Q: What surface of the target does this binder cover?

A: The target is a MoaD/ThiS family protein from Nitrospirota. The binder, a helical miniprotein of 85 residues, covers a largely hydrophobic patch on its strands, along with neighbouring loops and part of its C-terminal tail. Nothing here is measured: the structures and all effects on binding are computed predictions.

Q: The target sequence is: MVTVLVLGNTLRDAVGESQIEVDLAAPTTVKKLIEANPDQLGGLLRFIVSREALITVNKKIGTEDSPVKDGDTVKFAHQSRTSYDGTRDIPI

The starting binder is: GSSKSDAEEMIEEFADMAMDYIDSYKEENKDEKSLEKFIREVIRYFGNQAFDEILDNNSNINEDEAKEIADKFARELEELIKKKK

A model of the two together, with the target as the first chain:
């Protein structure tokens, strides 16, 4: 099983849960894991495609292309587009 | 209330992920200046996340109030990160 942890209300509203266990028969990537489990994880897809999600795999910085294998933990948090202190560095 | 308890839980969850990001970076990068810059970016990202969540979940507060709460949260997150590392 892969454990998926969803952090913050924005992403939790999109998925309906804060922790999701999914079965994995063979190694995959973060994006393919989401696409293969649309009922449980599909709400995350738009955030991944728009680069609005921060990702870790087993406590290491990840991307949508990061490898995922059985027993892994994947975390997602929402990347805010509104910045109260750094807007002038990166327009949103 | 539940909104205060939810905010405290959110802080802990974001701090945990922030530490994951920092620890991952430290394993691959030994330069102290680069680490300090990365920590500031991590605090900025999670401060921005807190601002968004506060504003979205509290229709009775304005942007200035949300900024004040998010700024306090970002400073507290910075202190938590420094104490752990």
């Amino acid at each position: 099983m892969v454990t998926v942890l969803v952090l913050g209300n924005t992403l939790r509203d999109a998925v309906g849960e804060s922790q999701i266990e999914v079965d994995l028969a063979a190694p995959t990537t973060v994006k393919k894991l989401i696409e293969a489990n649309p009922d449980q994880l599909g709400g995350l897809l738009r955030f991944i495609v728009s680069r609005e999600a921060l990702i870790t795999v087993n406590k290491k910085i990840g991307t949508e292309d990061s490898p995922v294998k059985d027993g892994d933990t994947v975390k997602f948090a929402h990347q805010s587009r509104t910045s109260y202190d750094g807007t002038r560095d990166i327009p949103i | 209330g539940s909104s205060k308890s939810d905010a405290e839980e959110m802080i802990e969850e974001f701090a945990d992920m922030a530490m994951d990001y920092i620890d991952s970076y430290k394993e691959e990068n030994k330069d102290e200046k680069s680490l300090e810059k990365f920590i500031r970016e991590v605090i900025r990202y999670f401060g921005n996340q807190a601002f968004d969540e506060i504003l979205d979940n509290n229709s009775n507060i304005n942007e200035d109030e949300a900024k004040e709460i998010a700024d306090k949260f970002a400073r507290e997150l910075e202190e938590l990160i420094k104490k752990k590392k």

How do they meet?

A: In the binder's first helix, Met17 lies against target Leu7, Leu54 and Ala77, while Glu13 pairs with target Arg12, and Asp16 and Asp20 with target Lys75. The second helix also covers target Leu54 and reaches the tail, and the third rests against target Tyr84.

Q: Each variant builds on the running best, initially this design. What does Ser24Ile do?

A: Ser24, in the first helix, touches target Lys60 and Ile61 and hydrogen-bonds to the latter's backbone. The variant scores below the starting design. It cannot be placed reliably on the target, possibly because isoleucine's branched side chain adds bulk and cannot form that bond.

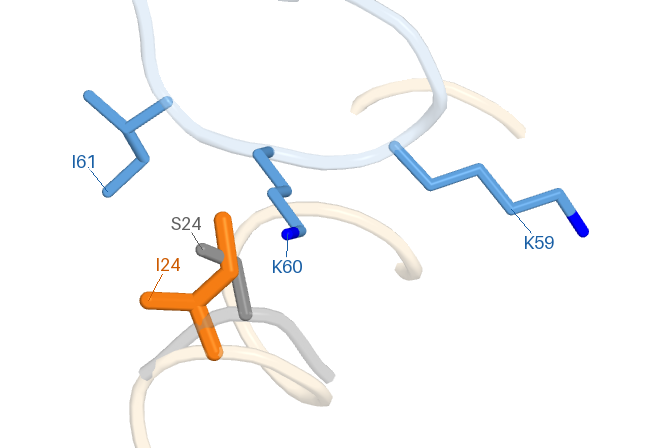
Ser24Ile near target Lys59, Lys60 and Ile61, with the old side chain gray, the new one orange and target residues blue. In every panel, a dashed line is a polar contact in that particular model; the text counts only contacts that most of the models share.

Q: What about Phe38Tyr?

A: Phe38, in the second helix, rests against target Ile61. The modelled interaction gets stronger, making this the running best. Tyr38 contacts target Pro91 and Ile92 and hydrogen-bonds to the proline's backbone, so the added hydroxyl probably helps hold the tail's end. Binder Asp20 also gains a hydrogen bond to target Thr56.

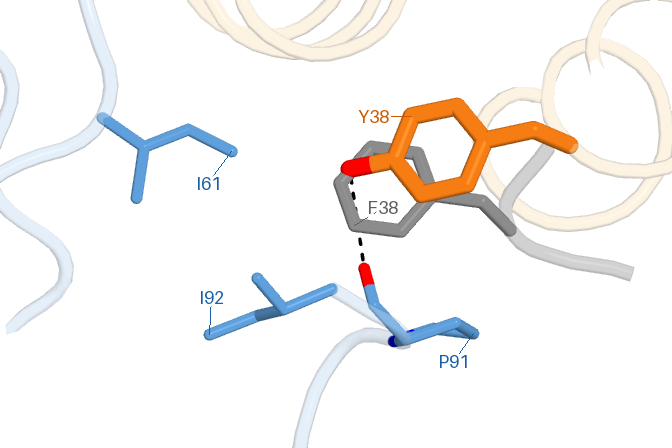
Phe38Tyr with target Ile61, Pro91 and Ile92.

Q: And the same substitution further along, Phe46Tyr?

A: Phe46 sits against target Leu54 and Ile90. This variant scores far below the running best, and no dependable complex emerges. The likely cause is a hydroxyl forced among hydrophobic side chains, where it would give up water without finding a partner.

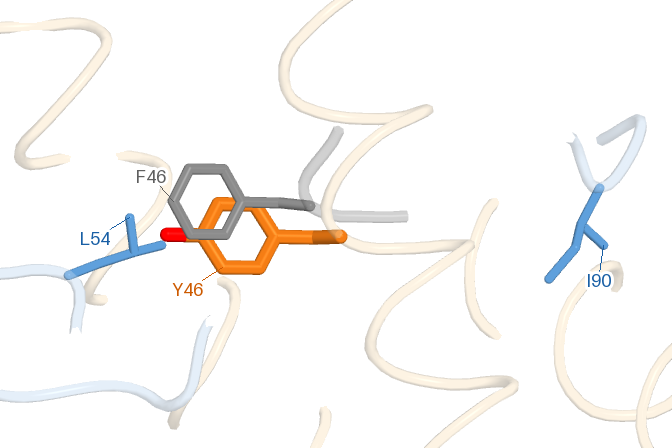
Phe46Tyr with target Leu54 and Ile90.

Q: How does Arg44Met fare?

A: Arg44, in the second helix, forms a salt bridge with target Asp85. The modelled interaction is about unchanged, and arginine stays. Met44 has no lasting contact, and a few neighbouring contacts with the tail disappear too, suggesting that this bridge contributes little overall.

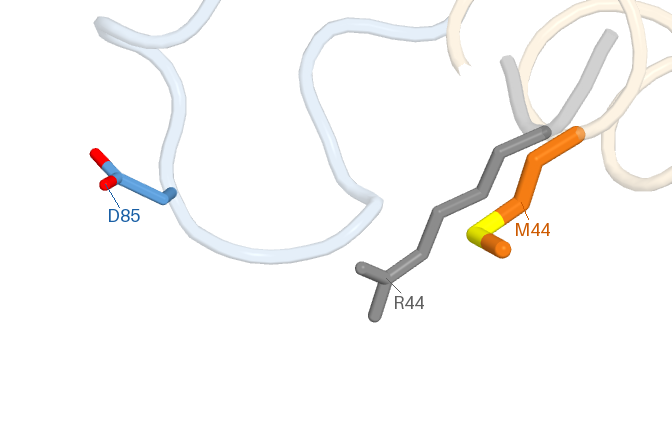
Arg44Met with target Asp85.

Q: What happens with Asp23Glu?

A: Asp23, in the first helix, has no consistent target partner. The variant scores about level with the running best and is not kept. Glu23 finds no partner either, as seems reasonable for a slightly longer side chain with the same charge.

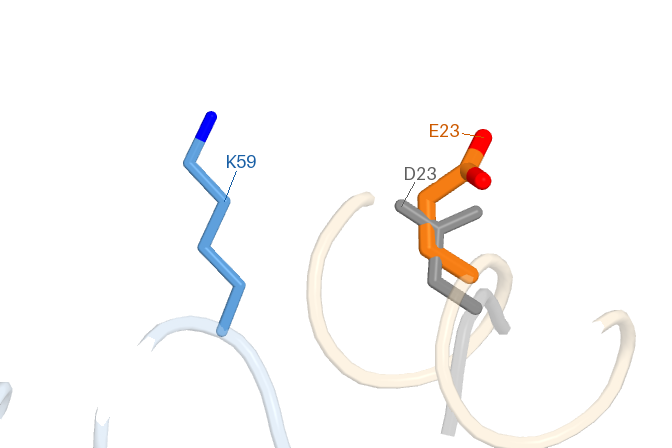
Asp23Glu with target Lys59.

Q: What does Ser24Tyr do?

A: Ser24 still touches target Ile61 and bonds to its backbone. The modelled interaction gets weaker, so serine remains. Tyr24 keeps the touch but loses the hydrogen bond, presumably because its hydroxyl sits too far out to stand in for serine's.

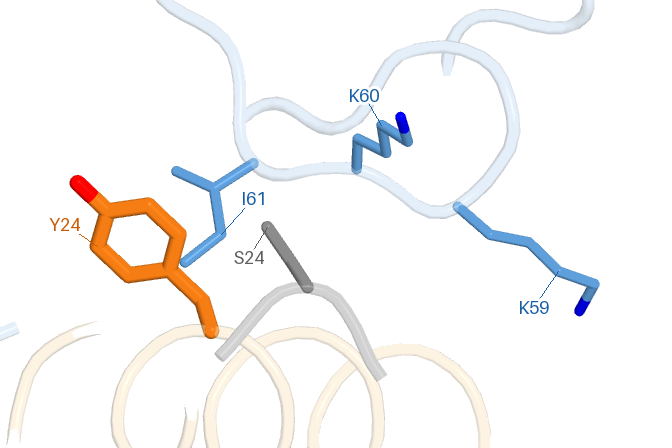
Ser24Tyr with target Lys59, Lys60 and Ile61.

Q: What about Arg44Leu, Phe46Gln, Gln49Glu and Glu53Lys together?

A: All lie in the second helix. Arg44 pairs with target Asp85, Phe46 covers target Leu54 and Ile90, Gln49 bonds to the backbone of target Ser80, and Glu53 bonds to target Asn9 and Thr10. The variant falls far below the running best, with no trustworthy placement. Losing a hydrophobic ring while changing several charges could explain that, but no single edit can be blamed.

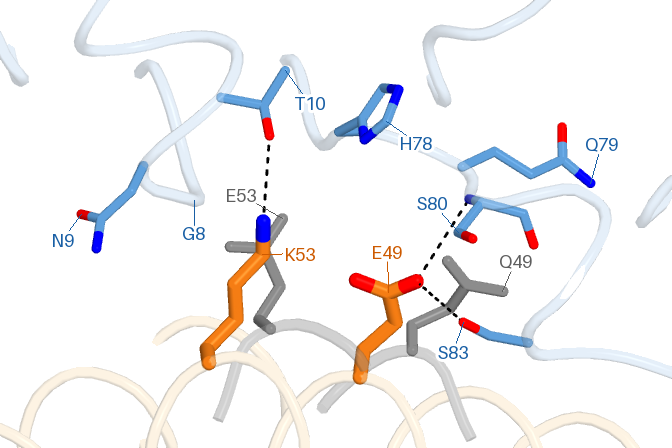
Glu53Lys and Gln49Glu with target Asn9, Thr10, Gln79 and Ser80.

Q: And Tyr25Phe?

A: Tyr25, in the first helix, leans on target Ile92. The modelled interaction holds about steady, and tyrosine is retained. Phe25 loses that contact, which therefore seems to matter little.

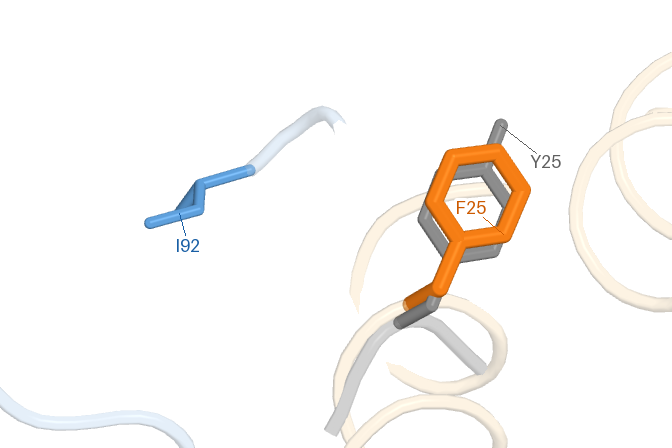
Tyr25Phe with target Ile92.

Q: How do Ser24Met, Tyr45His, Asp52Tyr and Glu53Thr fare as a set?

A: Ser24 bonds to target Ile61. In the second helix, Tyr45 touches target Leu54, Asp89 and Ile90 and bonds to target Gln79, Asp52 bonds to target Ser80, and Glu53 to target Asn9 and Thr10. The set scores below the running best and is dropped.

The binder shifts position. His45 makes hydrogen bonds along the tail but leaves target Leu54, and Tyr52 lies along the tail too. Met24 only grazes its partner, Thr53 has none, and the salt bridges rearrange. The new contacts apparently fail to repay those lost.

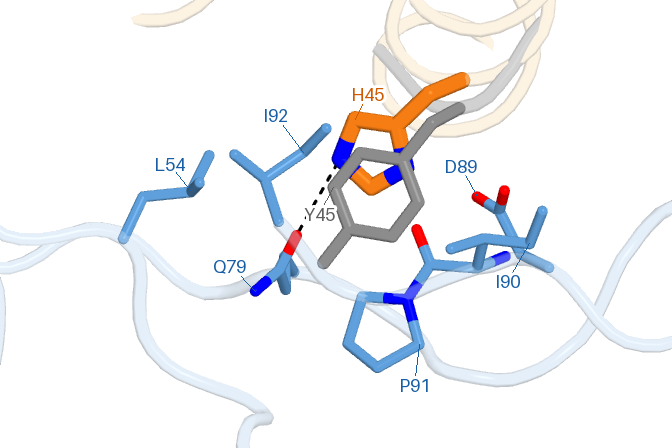
Tyr45His, with the old binder laid onto the new pose, near target Leu54, Gln79, Asp89 and Ile90.

Q: What comes of Met17Ile, Tyr45Phe and Glu53Asp?

A: Met17 spans the strand patch, Tyr45 lies between target Leu54 and the tail, and Glu53 bonds to target Asn9 and Thr10. The modelled interaction gets stronger, and all three edits carry forward.

Ile17 still covers target Leu7, Leu54, Thr56, Lys75 and Ala77. Phe45 gives up its hydrogen bond but adds contact with target Thr87 and Pro91. Asp53 bonds to the backbones of both target Asn9 and Thr10. A short carboxylate may suit the start of that target helix, where backbone amides are exposed, though the edits' contributions cannot be separated.

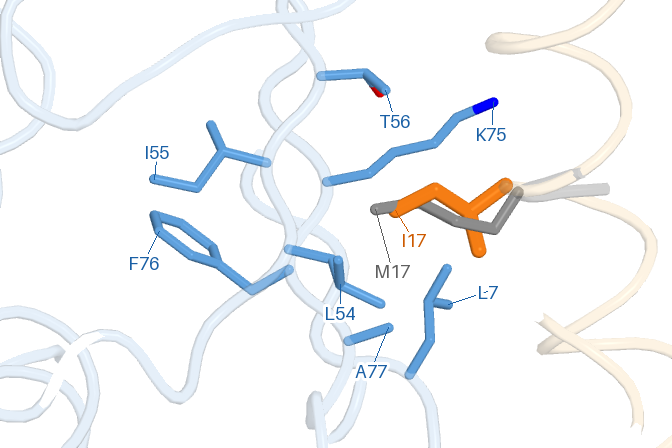
Met17Ile with target Leu7, Leu54, Thr56, Lys75 and Ala77.

Q: What does Asp6Leu do?

A: Asp6, early in the first helix, has no regular contact with the target. The modelled interaction gets much weaker, so aspartate stays. The variant has no reliable docking, and the contacts do not explain why.

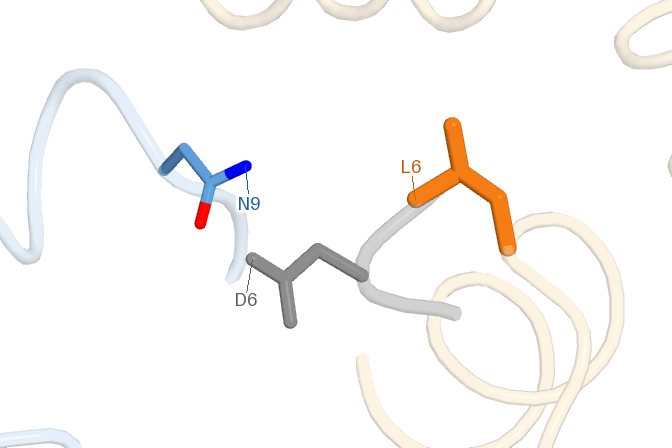
Asp6Leu, with the variant laid onto the earlier design's pose, near target Asn9.

Q: What about Glu12Leu, Phe14Tyr, Ser24Asp and Glu28Arg?

A: These are all in the first helix. Glu12 and Glu28 lack stable partners, Phe14 touches target Gly8, and Ser24 now bonds to the backbones of target Lys59 and Ile61. The variant scores above the running best and replaces it.

Tyr14 meets target Ala77 and bonds to the backbone of target His78. Asp24 preserves the bond to target Ile61 and touches target Lys60, whose charge should suit it. Arg28 bonds to the backbone of target Ile92, while Leu12 stays out of contact. The new backbone bonds plausibly help, but no edit is tested alone.

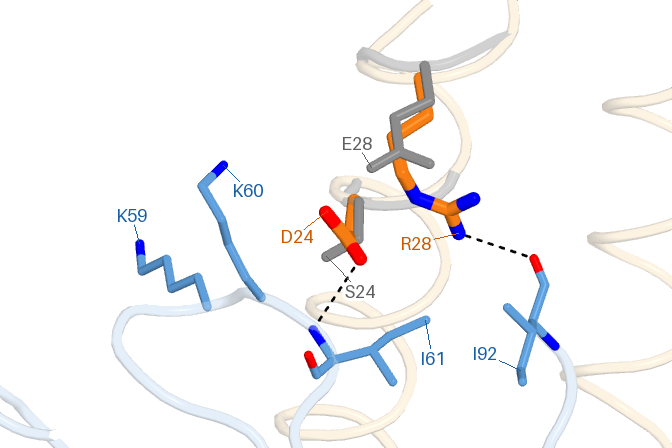
Ser24Asp and Glu28Arg with target Lys59, Lys60, Ile61 and Ile92.

Q: And Ala70Lys?

A: Ala70, in the third helix, has no persistent target contact at this stage. With lysine the modelled interaction gets stronger, and the edit joins the running best. Lys70 merely brushes target Tyr84, and binder Asp53 regains contact with target Gly8. Such small changes leave the gain largely unexplained.

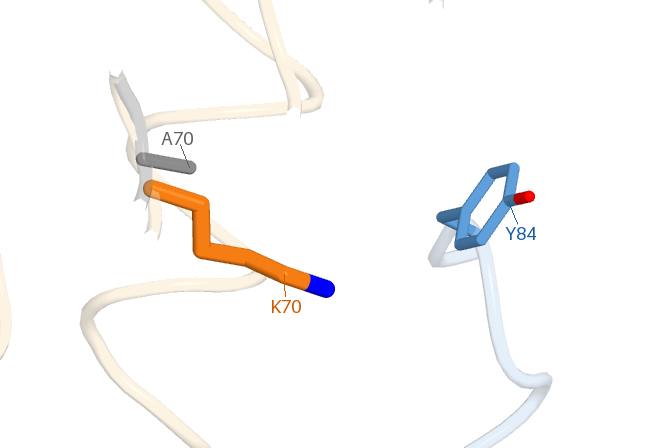
Ala70Lys with target Tyr84.

Q: What happens with Glu13Tyr, Tyr14Ser, Asn57Leu and Glu63Asn?

A: Glu13 touches target Leu7, bonds to the backbone of target Gly8 and pairs with target Arg12. Tyr14 engages target Ala77 and His78. Asn57, in the second helix, bonds to target Thr10, and Glu63, in the third, grazes target Tyr84. The variant scores far below the running best and is discarded.

Tyr13 keeps only target Leu7, Leu57 only target Asn9, and Ser14 and Asn63 hold nothing. Binder Glu9 takes over the salt bridge, but Asp24 loses its backbone bond. Shedding so many hydrogen bonds at once is the probable cost.

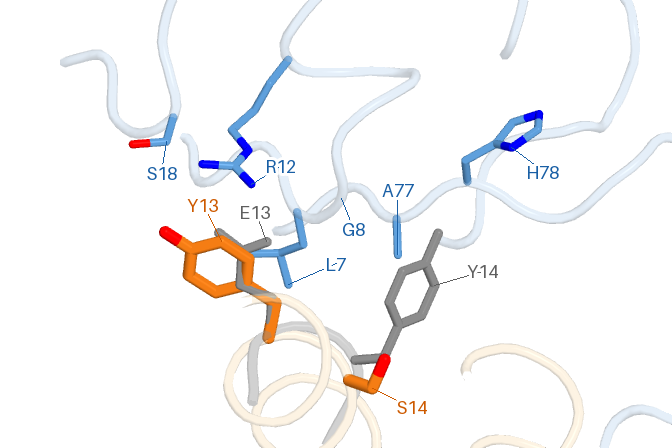
Glu13Tyr and Tyr14Ser with target Leu7, Gly8, Arg12, Ala77 and His78.

Q: How about Tyr25Phe, Arg44Met and Gln49Met?

A: Tyr25 now just skims target Ile92, Arg44 engages target Asp85 and Thr87, and Gln49 touches target Gln79 and bonds to the backbone of target Ser80. The modelled interaction gets weaker, and none is kept.

Phe25 skims the same residue, Met44 lets go, and Met49 touches target Leu54 and Gln79 without a hydrogen bond. The first two edits are each neutral alone, which casts suspicion on Gln49Met, although those comparisons involve an earlier running best.

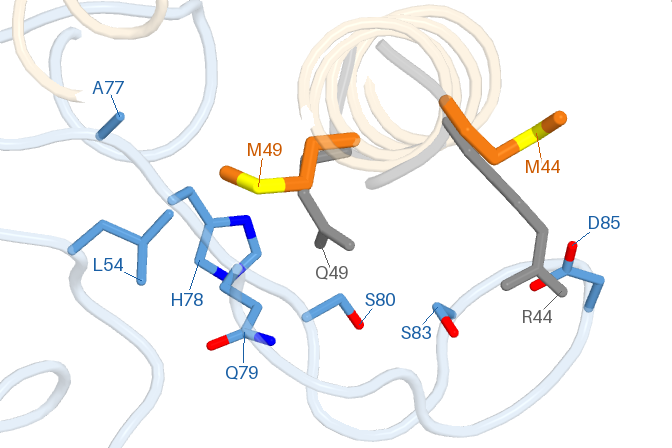
Gln49Met and Arg44Met with target Leu54, Gln79, Ser80 and Asp85.

Q: What does Glu41Arg do?

A: Glu41, in the second helix, lightly touches target Pro91. The variant scores about even with the running best, so glutamate stays. Arg41 rests on that proline and bonds to the backbone of target Asp89. Pinning down a long, flexible side chain may cost about what the bond provides.

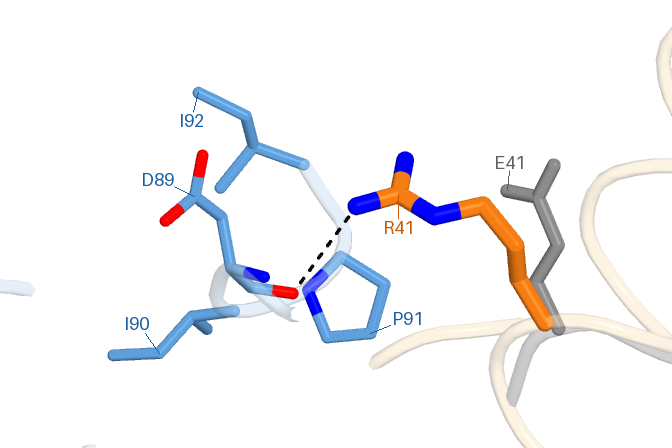
Glu41Arg with target Asp89, Ile90, Pro91 and Ile92.

Q: And Asp16Gly?

A: Asp16, in the first helix, forms a salt bridge with target Lys75. The variant lands below the running best and is set aside. Gly16 hardly reaches the lysine. The lost charge pair probably matters, and glycine may also loosen the helix.

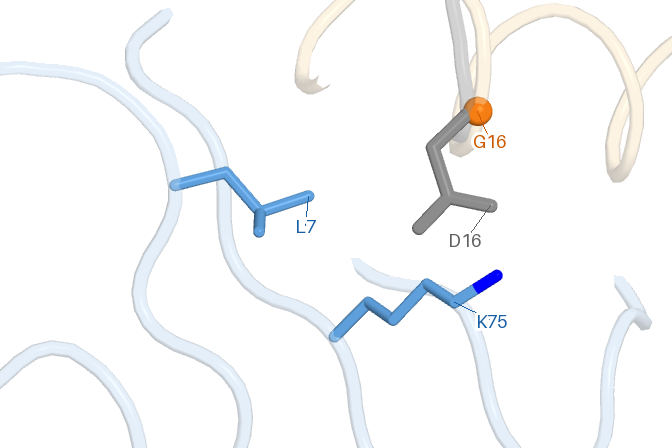
Asp16Gly with target Leu7 and Lys75.

Q: What about Glu63Leu?

A: Glu63 has only a glancing contact with target Tyr84. The modelled interaction is essentially unchanged, and the edit is not adopted. Leu63 makes no lasting contact, consistent with a peripheral position.

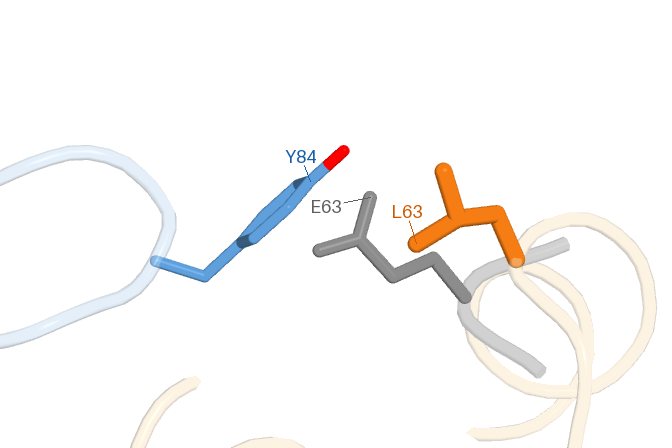
Glu63Leu with target Tyr84.

Q: Which design comes out best overall?

A: It is the one carrying Glu12Leu, Phe14Tyr, Met17Ile, Ser24Asp, Glu28Arg, Phe38Tyr, Tyr45Phe, Glu53Asp and Ala70Lys. It scores far above the starting design, and its interface is predicted with confidence.

Its sequence is: GSSKSDAEEMILEYADIAMDYIDDYKERNKDEKSLEKYIREVIRFFGNQAFDDILDNNSNINEDEAKEIKDKFARELEELIKKKK

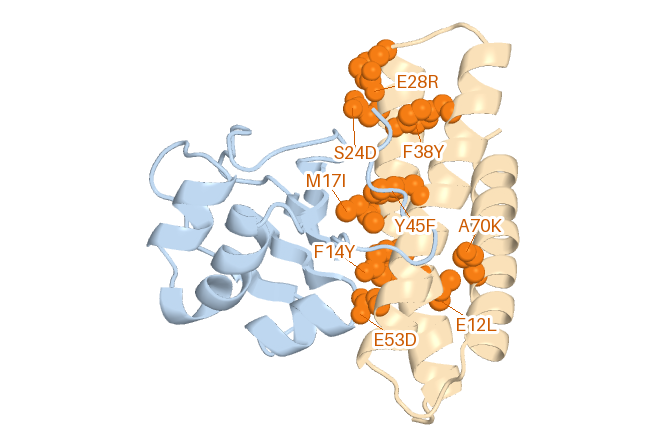
The whole final complex, with the target pale blue, the binder pale orange and side chains that differ from the start as orange spheres.

Q: So what does this target want from a binder?

A: The predictions favor a hydrophobic centre over target Leu54, supplied by binder Ile17, Phe45 and Phe46. Beside it they favor acidic side chains, with Glu13 facing target Arg12, and Asp16 and Asp20 facing target Lys75.

They also favor side chains that hydrogen-bond to the target's backbone. Tyr38, reaching target Pro91, is the clearest case, along with a small polar serine or aspartate at position 24 for target Ile61. Binder Tyr14, Arg28, Gln49 and Asp53 fit the pattern, though their evidence comes from combined edits.

The predictions disfavor bulky or hydrophobic residues at binder position 24, a hydroxyl on the ring at 46, glycine at 16, and stripping several polar contacts together. They also prefer aspartate to leucine at 6 and lysine to alanine at 70, so positions with little target contact cannot be assumed free to change.